# Reshaping a nanobody against a Trp-rich protein

The target is a TIGR02450 family Trp-rich protein from an unclassified Psychrosphaera, possibly just one domain: MTSNTTIPNKTASIETLSNVNGVGHCQYNAPKNQVSPKALLNSKWTKVHVTNKEKHFLVTSVTFDEWQNVVECKIEAVISNNEYLLDWRELKQADKWRLGWN

The starting binder is a 126-residue nanobody: QVQLQESGGGLVQAGGSLRLSCAASGNVSSISAMGWYRQAPGKERELVASITRFGSTNYADSVKGRFTISRDNAKNTVYLQMNSLKPEDTAVYYCAAPRYLTYISRGSFTERYDYWGQGTQVTVSS

The predicted pose of the binder on its target:
Amino acid sequence: MTSNTTIPNKTASIETLSNVNGVGHCQYNAPKNQVSPKALLNSKWTKVHVTNKEKHFLVTSVTFDEWQNVVECKIEAVISNNEYLLDWRELKQADKWRLGWN
Amino acid sequence: QVQLQESGGGLVQAGGSLRLSCAASGNVSSISAMGWYRQAPGKERELVASITRFGSTNYADSVKGRFTISRDNAKNTVYLQMNSLKPEDTAVYYCAAPRYLTYISRGSFTERYDYWGQGTQVTVSS
């Protein structure tokens, strides 16, 4: 069953996917960061909703399977050196992470 | 120091289904991803499906849409649901946490120990 732009829900300021090139199904798509597996290592990130006084992070380790999919990603908080396992796909969510240290 | 034990293999007619299980014990927290491999007679072992600790899954093209990998973290068990089986799926199936390539910020690689089960035979008859 297709869930499409039968209702272009609203004017979106963000480029959206559509059945037709250049037409928005009018659904607001959450902003996404451009990040790829090959660019993960040493990438710098800012946590949007700061917890534990840890705002700035560095990706310090990335593990790939034989199909070159990321199976493990570790980030390190700059101020504390605490290290966390992260589902790398979460970095695509701009409401949770911002690229760079800002 | 991880032990993997497969179960659920057997003989099934084409079009049928089997569910494989892989119970992990020991230092399971060291495993970043687990997978199912298979090896048919005269062929190289191939990765069929993988699942990460966060539940991200990947499949070989030959099994997409027919096989589903899943995990039960409470039981440290990974499953492979195999539907619409074909004679070409006949193989020994291995549960594994194989060594993957890890890149570290300082530009070095690190190795991990391979962990493999003993294998379970799946035979799909015409």
């Amino acid at each position: 069953m297709t869930s499409n732009t039968t209702i272009p829900n609203k004017t979106a300021s963000i480029e959206t996917l559509s059945n037709v090139n250049g037409v928005g199904h009018c659904q607001y798509n959450a902003p996404k960061n451009q990040v790829s597996p090959k660019a993960l290592l040493n990438s710098k990130w800012t946590k949007v909703h700061v917890t534990n006084k840890e705002k700035h992070f560095l990706v310090t380790s990335v593990t790939f399977d034989e199909w070159q999919n990321v199976v493990e990603c570790k980030i390190e908080a700059v101020i504390s050196n605490n290290e966390y396992l992260l589902d790398w796909r979460e970095l695509k969510q701009a409401d949770k992470w911002r690229l760079g240290w800002n | 120091q991880v032990q993997l034990q497969e179960s659920g293999g057997g003989l099934v007619q084409a079009g049928g289904s089997l569910r494989l299980s892989c119970a992990a014990s020991g230092n399971v927290s060291s495993i970043s991803a687990m997978g199912w491999y298979r090896q048919a007679p005269g062929k190289e072992r191939e990765l069929v499906a993988s699942i990460t600790r966060f539940g991200s899954t990947n499949y070989a093209d030959s099994v997409k849409g027919r096989f589903t990998i899943s995990r039960d973290n409470a039981k440290n068990t990974v499953y492979l649901q195999m539907n619409s089986l074909k004679p070409e799926d006949t193989a020994v199936y291995y549960c594994a946490a194989p060594r993957y390539l890890t890149y570290i910020s300082r530009g070095s690689f690190t190795e991990r120990y391979d962990y493999w089960g003993q294998g379970t035979q799946v035979t799909v008859s015409s």

The site centres on a target strand, V59 to F64, the following loop bearing D65, E66 and W67, and nearby strand residues V71, E72, L85 and L86. The nanobody's CDR3 pairs with the first strand, CDR1 and CDR2 gather around target V71, and the framework meets the loop.

Numbering runs sequentially along each chain, and residues are the binder's unless marked as the target's. Every structure and binding outcome here is computed, not measured. Each variant is compared with the template, the best design so far.

## Y100P

Is Y100P better, worse or a tie? Worse, by prediction. In CDR3, Y100 rests against target T63, F64, D65 and V71. Proline keeps no lasting contact, probably because its small ring cannot span that patch.

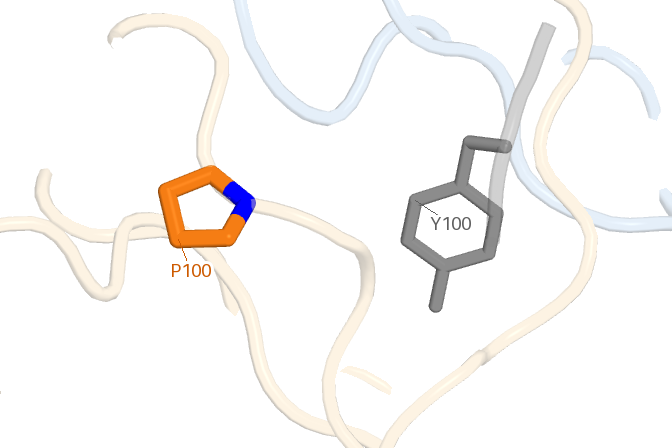
Y100P with the old binder overlaid on the new pose, old side chain gray and new orange; target residues, blue in other close-ups, are too distant to appear. These views use one predicted model apiece and draw its polar contacts as dashes; only those that persist from model to model count as bonds in the text.

## R53N/T102I/Y103K/S105A

Does R53N/T102I/Y103K/S105A deserve priority? No, predicted binding falls sharply. In the template, CDR2's R53 lies against target L85, while CDR3's T102, Y103 and S105 hydrogen-bond along the target strand. The variant cannot be placed reliably, and no single substitution can be blamed.

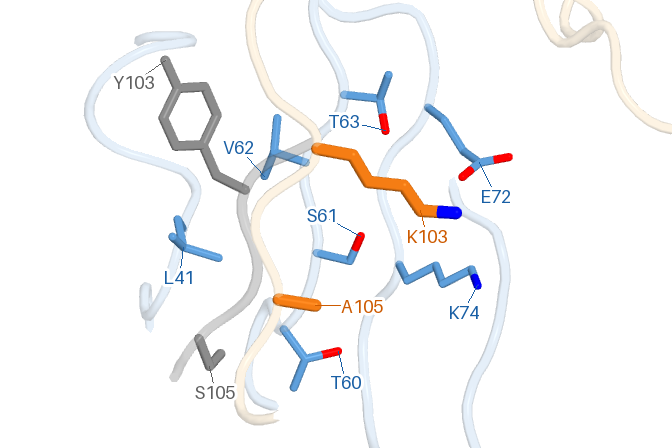
S105A and Y103K beside target L41, T60 to T63, E72 and K74.

## S56L

Does S56L hold the target more tightly? Seemingly not; its modelled grip loosens greatly. S56 in CDR2 only grazes target R89, yet leucine leaves no convincing bound arrangement. Extra bulk may be responsible, but this faint contact explains little.

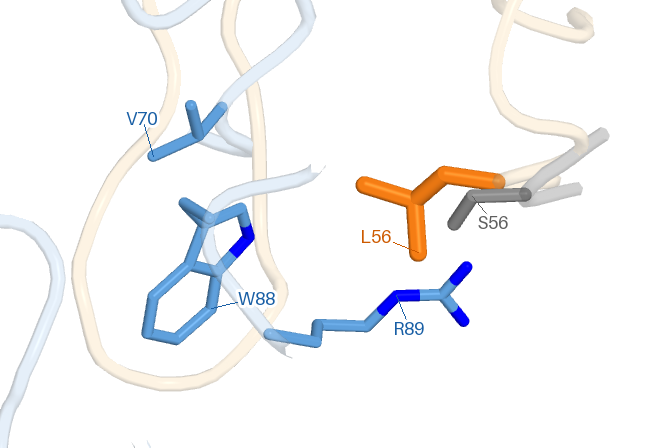
S56L overlaid on the earlier pose, near target V70, W88 and R89.

## T52S

Does T52S send binding up, down or leave it flat? Far down, in the prediction. T52 in CDR2 sits against target V71, and with serine the docking becomes uncertain. Serine keeps the hydroxyl but lacks the methyl group, suggesting that this small nonpolar contact matters.

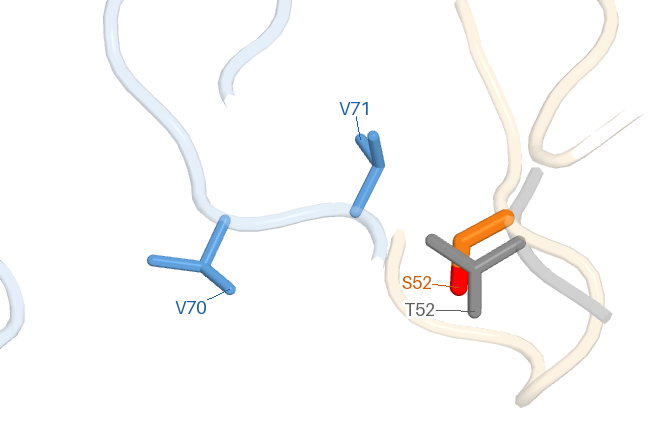
T52S beside target V70 and V71.

## S105P

How does S105P rate against the template? Far worse, as computed. S105 in CDR3 hydrogen-bonds to target N42 and the backbone of target V59 and T60, including a backbone-to-backbone bond with the latter. Proline lacks an amide hydrogen and restricts the chain, which could explain why no dependable pose emerges.

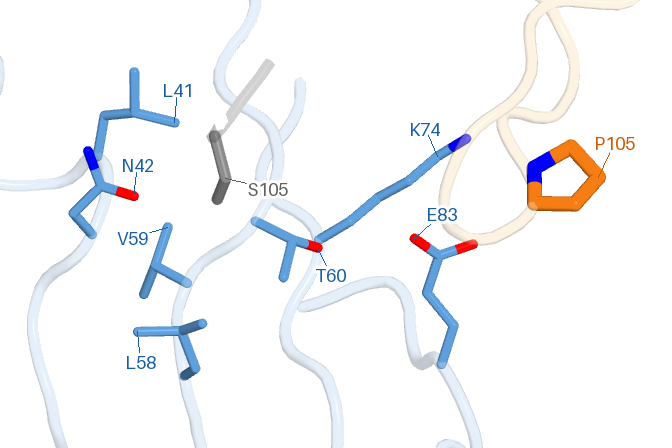
S105P overlaid on the earlier pose, near target N42, V59 and T60.

## Y100L/T110I

Is there reason to prioritize Y100L/T110I? Not particularly; expected binding is about the same, so the template stays. Leucine retains tyrosine's packing against target T63, D65 and V71 but misses target F64, hinting that the aromatic ring is dispensable. Position 110, also in CDR3, has no stable target contact either way.

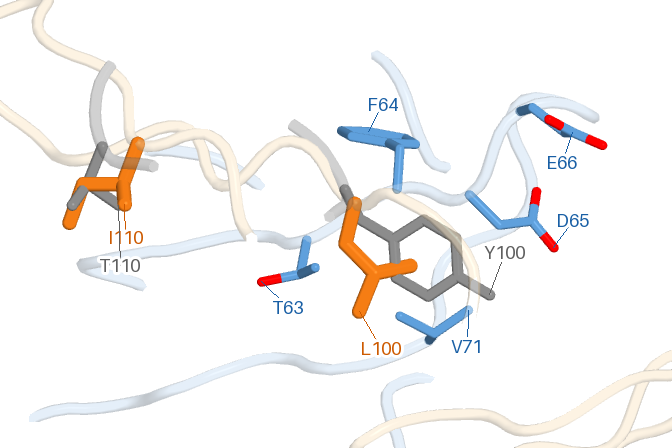
Y100L and T110I, with target T63 to E66 and V71.

## S50G

Does S50G tighten the hold? Apparently not; the predicted hold is much weaker, with no trustworthy pose. S50 in CDR2 merely brushes target D65, too little to explain the loss. Glycine's flexibility might unsettle the base of the loop.

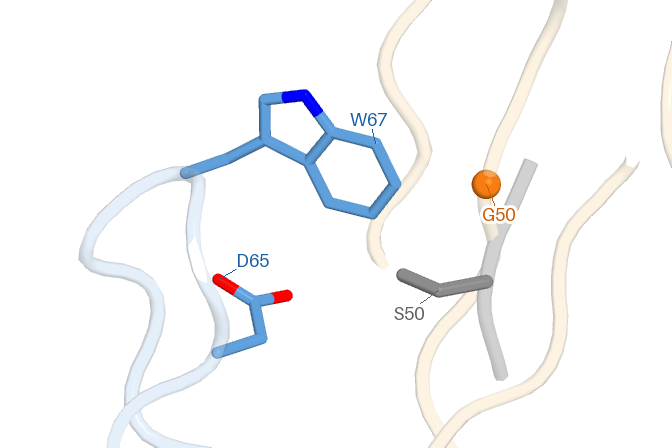
S50G near target D65 and W67.

## I104T/S105A

Up, down or flat for I104T/S105A? Predicted binding goes down. Either residue at CDR3 position 104 only skims target L41, T60 and S61. A105 keeps the backbone bond and packing with target T60 but loses serine's side-chain hydrogen bonds, and binder N58 parts from target N69. These losses may contribute, though neither substitution is isolated.

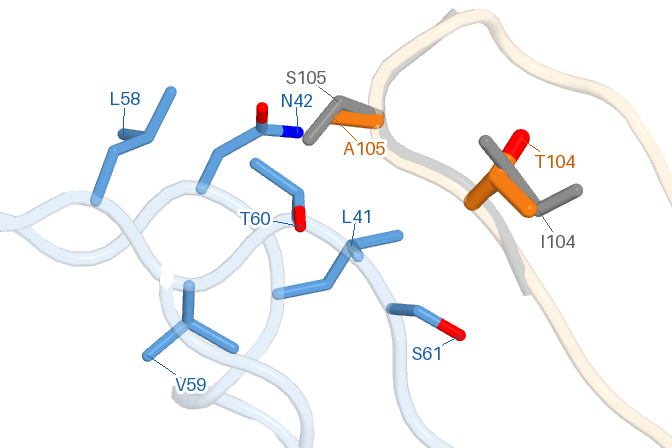
I104T and S105A beside target L41, N42 and L58 to S61.

## N58I/Y59W/Y100K/Y103F

Is N58I/Y59W/Y100K/Y103F a win, a loss or a tie? A heavy predicted loss. In the template's CDR2, N58 leans on target W67 and N69, and Y59 just reaches that tryptophan. In CDR3, Y100 and Y103 both meet target F64. With both loops altered and no reliable placement, the cause stays open.

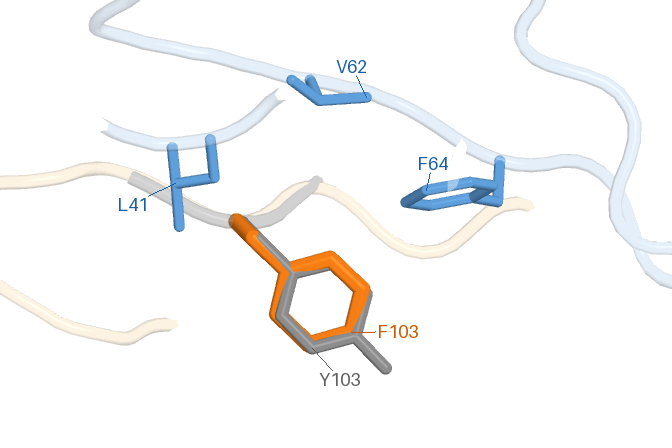
Y103F beside target L41, V62 and F64.

## T102L

Should T102L move up the list to make? No, computed binding drops steeply. T102 in CDR3 both touches and hydrogen-bonds to target T63. Leucine is larger and has no hydroxyl, and either difference could be why the variant finds no clear pose.

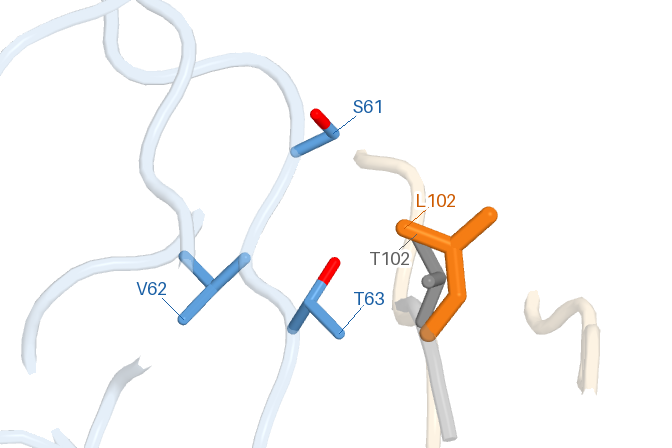
T102L beside target S61, V62 and T63.

## S56G/Y59H/L101F/S105H

Does S56G/Y59H/L101F/S105H grip more firmly? Seemingly not; its predicted grip is far looser. S56 and Y59 lie at the fringe of the interface, whereas CDR3's L101 and S105 pair with the backbone of target F64 and T60. Larger rings might disrupt that pairing, but the modelled complex is too uncertain to tell.

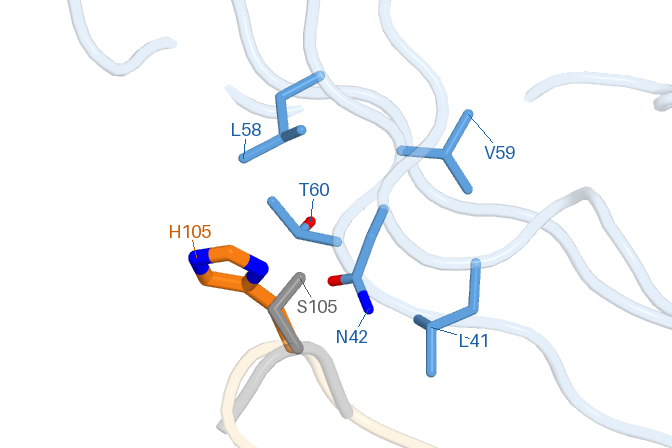
S105H near target L41, N42 and L58 to T60.

## Y100L/I104T

Which way does Y100L/I104T move binding? Up, by prediction, and it becomes the template. L100 covers target T63, D65 and V71, giving up target F64, while T104 stays as marginal as isoleucine was. Binder S32 gains packing on target V71, and binder Y37, N58 and A60 each lose some on the target loop.

Y100L tied alongside T110I, and I104T lost alongside S105A, so the combination appears to matter. The contacts do not show why.

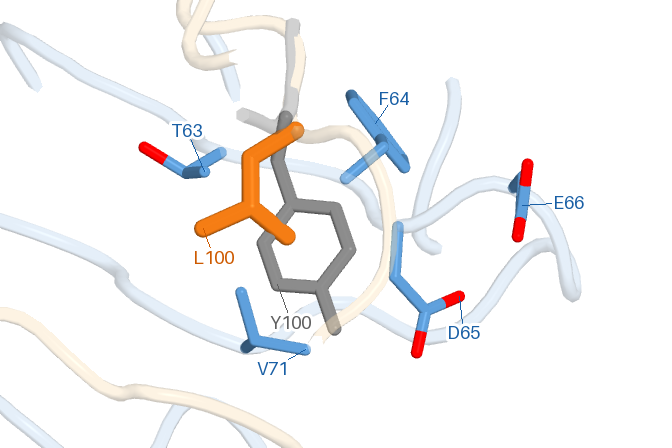
Y100L beside target T63 to E66 and V71.

## L100E/Y103N

Is L100E/Y103N better, worse or level? Worse, as modelled. E100 trades leucine's packing for backbone hydrogen bonds with target E66. N103 bonds to target S61 and T63 but loses tyrosine's backbone pairing with target V62 and its contact with target F64. Binder S32 also stops packing on target E72. The new polar bonds apparently cannot repay these losses.

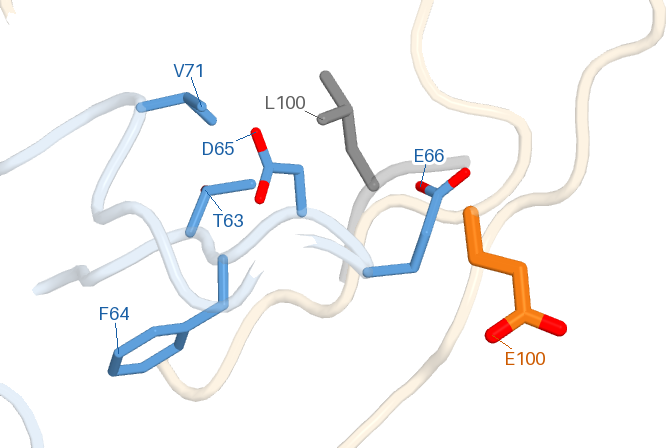
L100E beside target T63 to E66 and V71.

## F54W

Is F54W one to make first? No, expected binding falls. In this template, CDR2's F54 lies across target L85, L86 and D87, and its backbone bonds to target R89. Tryptophan keeps the packing but loses the bond, perhaps because the larger ring displaces the loop. Added packing of binder T102 on target T63 does not appear to compensate.

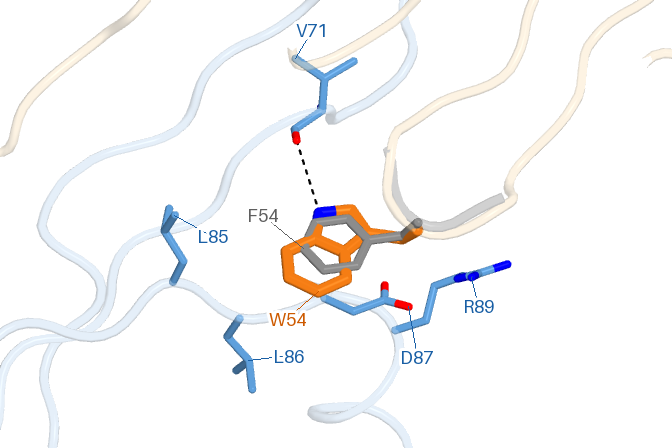
F54W beside target V71, L85 to D87 and R89.

## R53A

Does R53A cling more tightly? Apparently not; its computed grip slackens. R53 in the current template forms a salt bridge with target E72. With alanine the pose shifts, position 53 meets target Q68, and binder S32 loses target V71 and E72. The charge pair probably helps hold the nanobody in register.

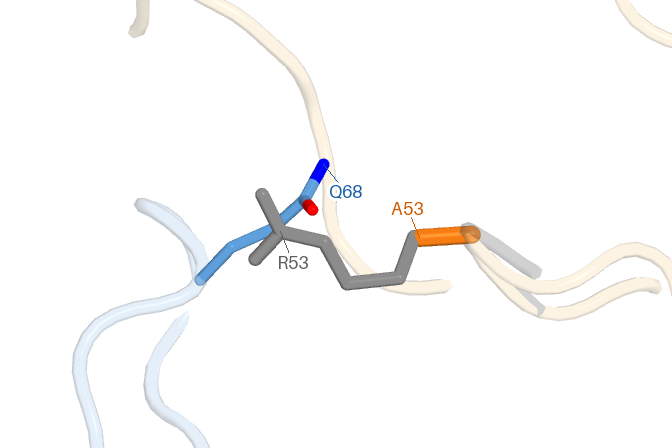
R53A near target Q68, with the old binder overlaid on the new pose.

## S32R/F54S/R99I/S105A

Is binding up, down or flat with S32R/F54S/R99I/S105A? Sharply down, by prediction. The pose moves, taking CDR1 position 32 from target V71 and E72 to target F64, D65 and Q68. S54 retains none of phenylalanine's contacts, while A105 still pairs with target T60.

CDR3 position 99, previously peripheral, gains a backbone bond to target E66, and binder Y115 bonds there too. However, binder Y37, L47 and T52 lose contacts with target E66, W67 and V71, respectively. The damage cannot be assigned to one substitution.

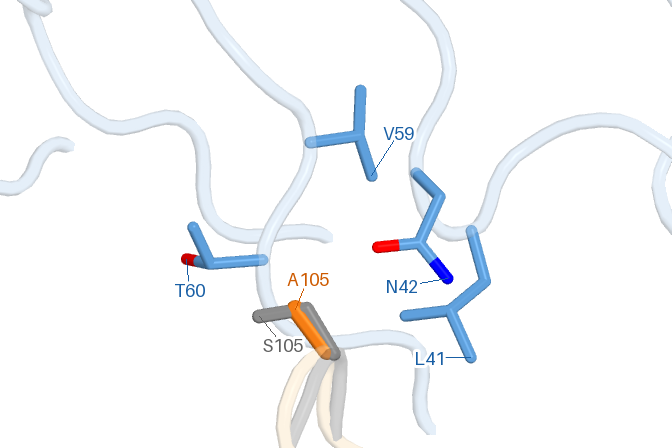
S105A beside target L41, N42, V59 and T60.

## S105A/F109V/T110I/D114S

Better, worse or a tie for S105A/F109V/T110I/D114S? Better, as predicted, and all four substitutions join the template. S105 had already ceased making its side-chain hydrogen bonds, and alanine preserves the backbone bond and packing with target T60, which may be why it is tolerated here. The other three CDR3 positions make no persistent target contact before or after, leaving the gain unexplained.

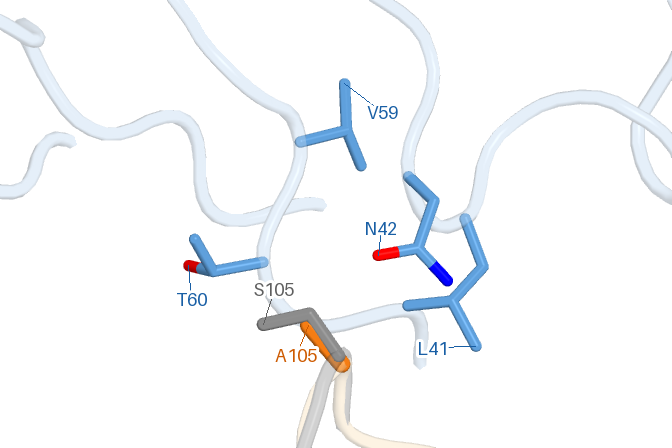
S105A with target L41, N42, V59 and T60.

## P98L

Should P98L be prioritized? Yes, predicted binding rises, and it becomes the template. P98 in CDR3 presses against target E66 and W67, whereas leucine only grazes target D65. Elsewhere, binder L47, F54 and N58 gain packing on target E66, E72 and W67, respectively, while binder S32 and Y37 lose some. Removing the rigid proline may let the interface settle differently.

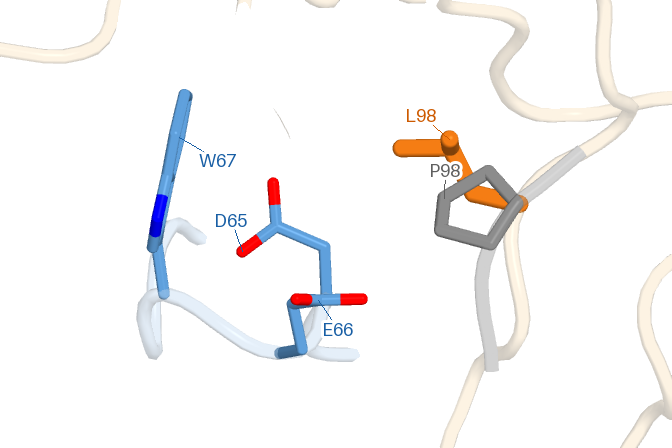
P98L beside target D65, E66 and W67.

## The resulting design

The best design carries P98L/Y100L/I104T/S105A/F109V/T110I/D114S: QVQLQESGGGLVQAGGSLRLSCAASGNVSSISAMGWYRQAPGKERELVASITRFGSTNYADSVKGRFTISRDNAKNTVYLQMNSLKPEDTAVYYCAALRLLTYTARGSVIERYSYWGQGTQVTVSS

It is predicted to bind far better than the start, and its interface is modelled with confidence.

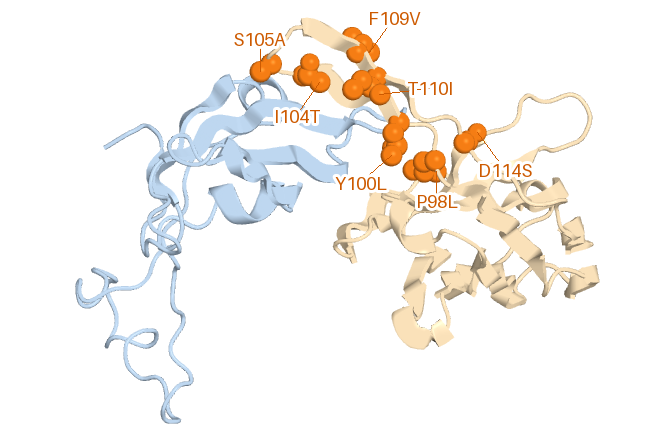
The final complex, target pale blue and binder pale orange, with side chains that differ from the start as orange spheres.

## What this target wants

The predictions favor a CDR3 that pairs with the target strand, using the backbones of L101, Y103 and position 105 against target F64, V62 and T60. They favor threonine at 102 for target T63, and leucine or tyrosine at 100 to cover target T63 and V71. Position 105 does best small, as serine or, in some backgrounds, alanine. Leucine is preferred to proline at 98 in the one background tested.

In CDR2, they favor T52 against target V71, a positive R53 facing target E72, and phenylalanine at 54 over target L86 and D87. The best design also engages target E72 through S32 and R112, and target E66 and W67 through framework residues, though none of these positions was tested alone.

The predictions disfavor proline at 100 or 105, leucine at 56 or 102, glycine at 50, tryptophan at 54, and trimming T52 or R53. They also warn against treating lightly contacting residues, such as S50 and S56, as free to change.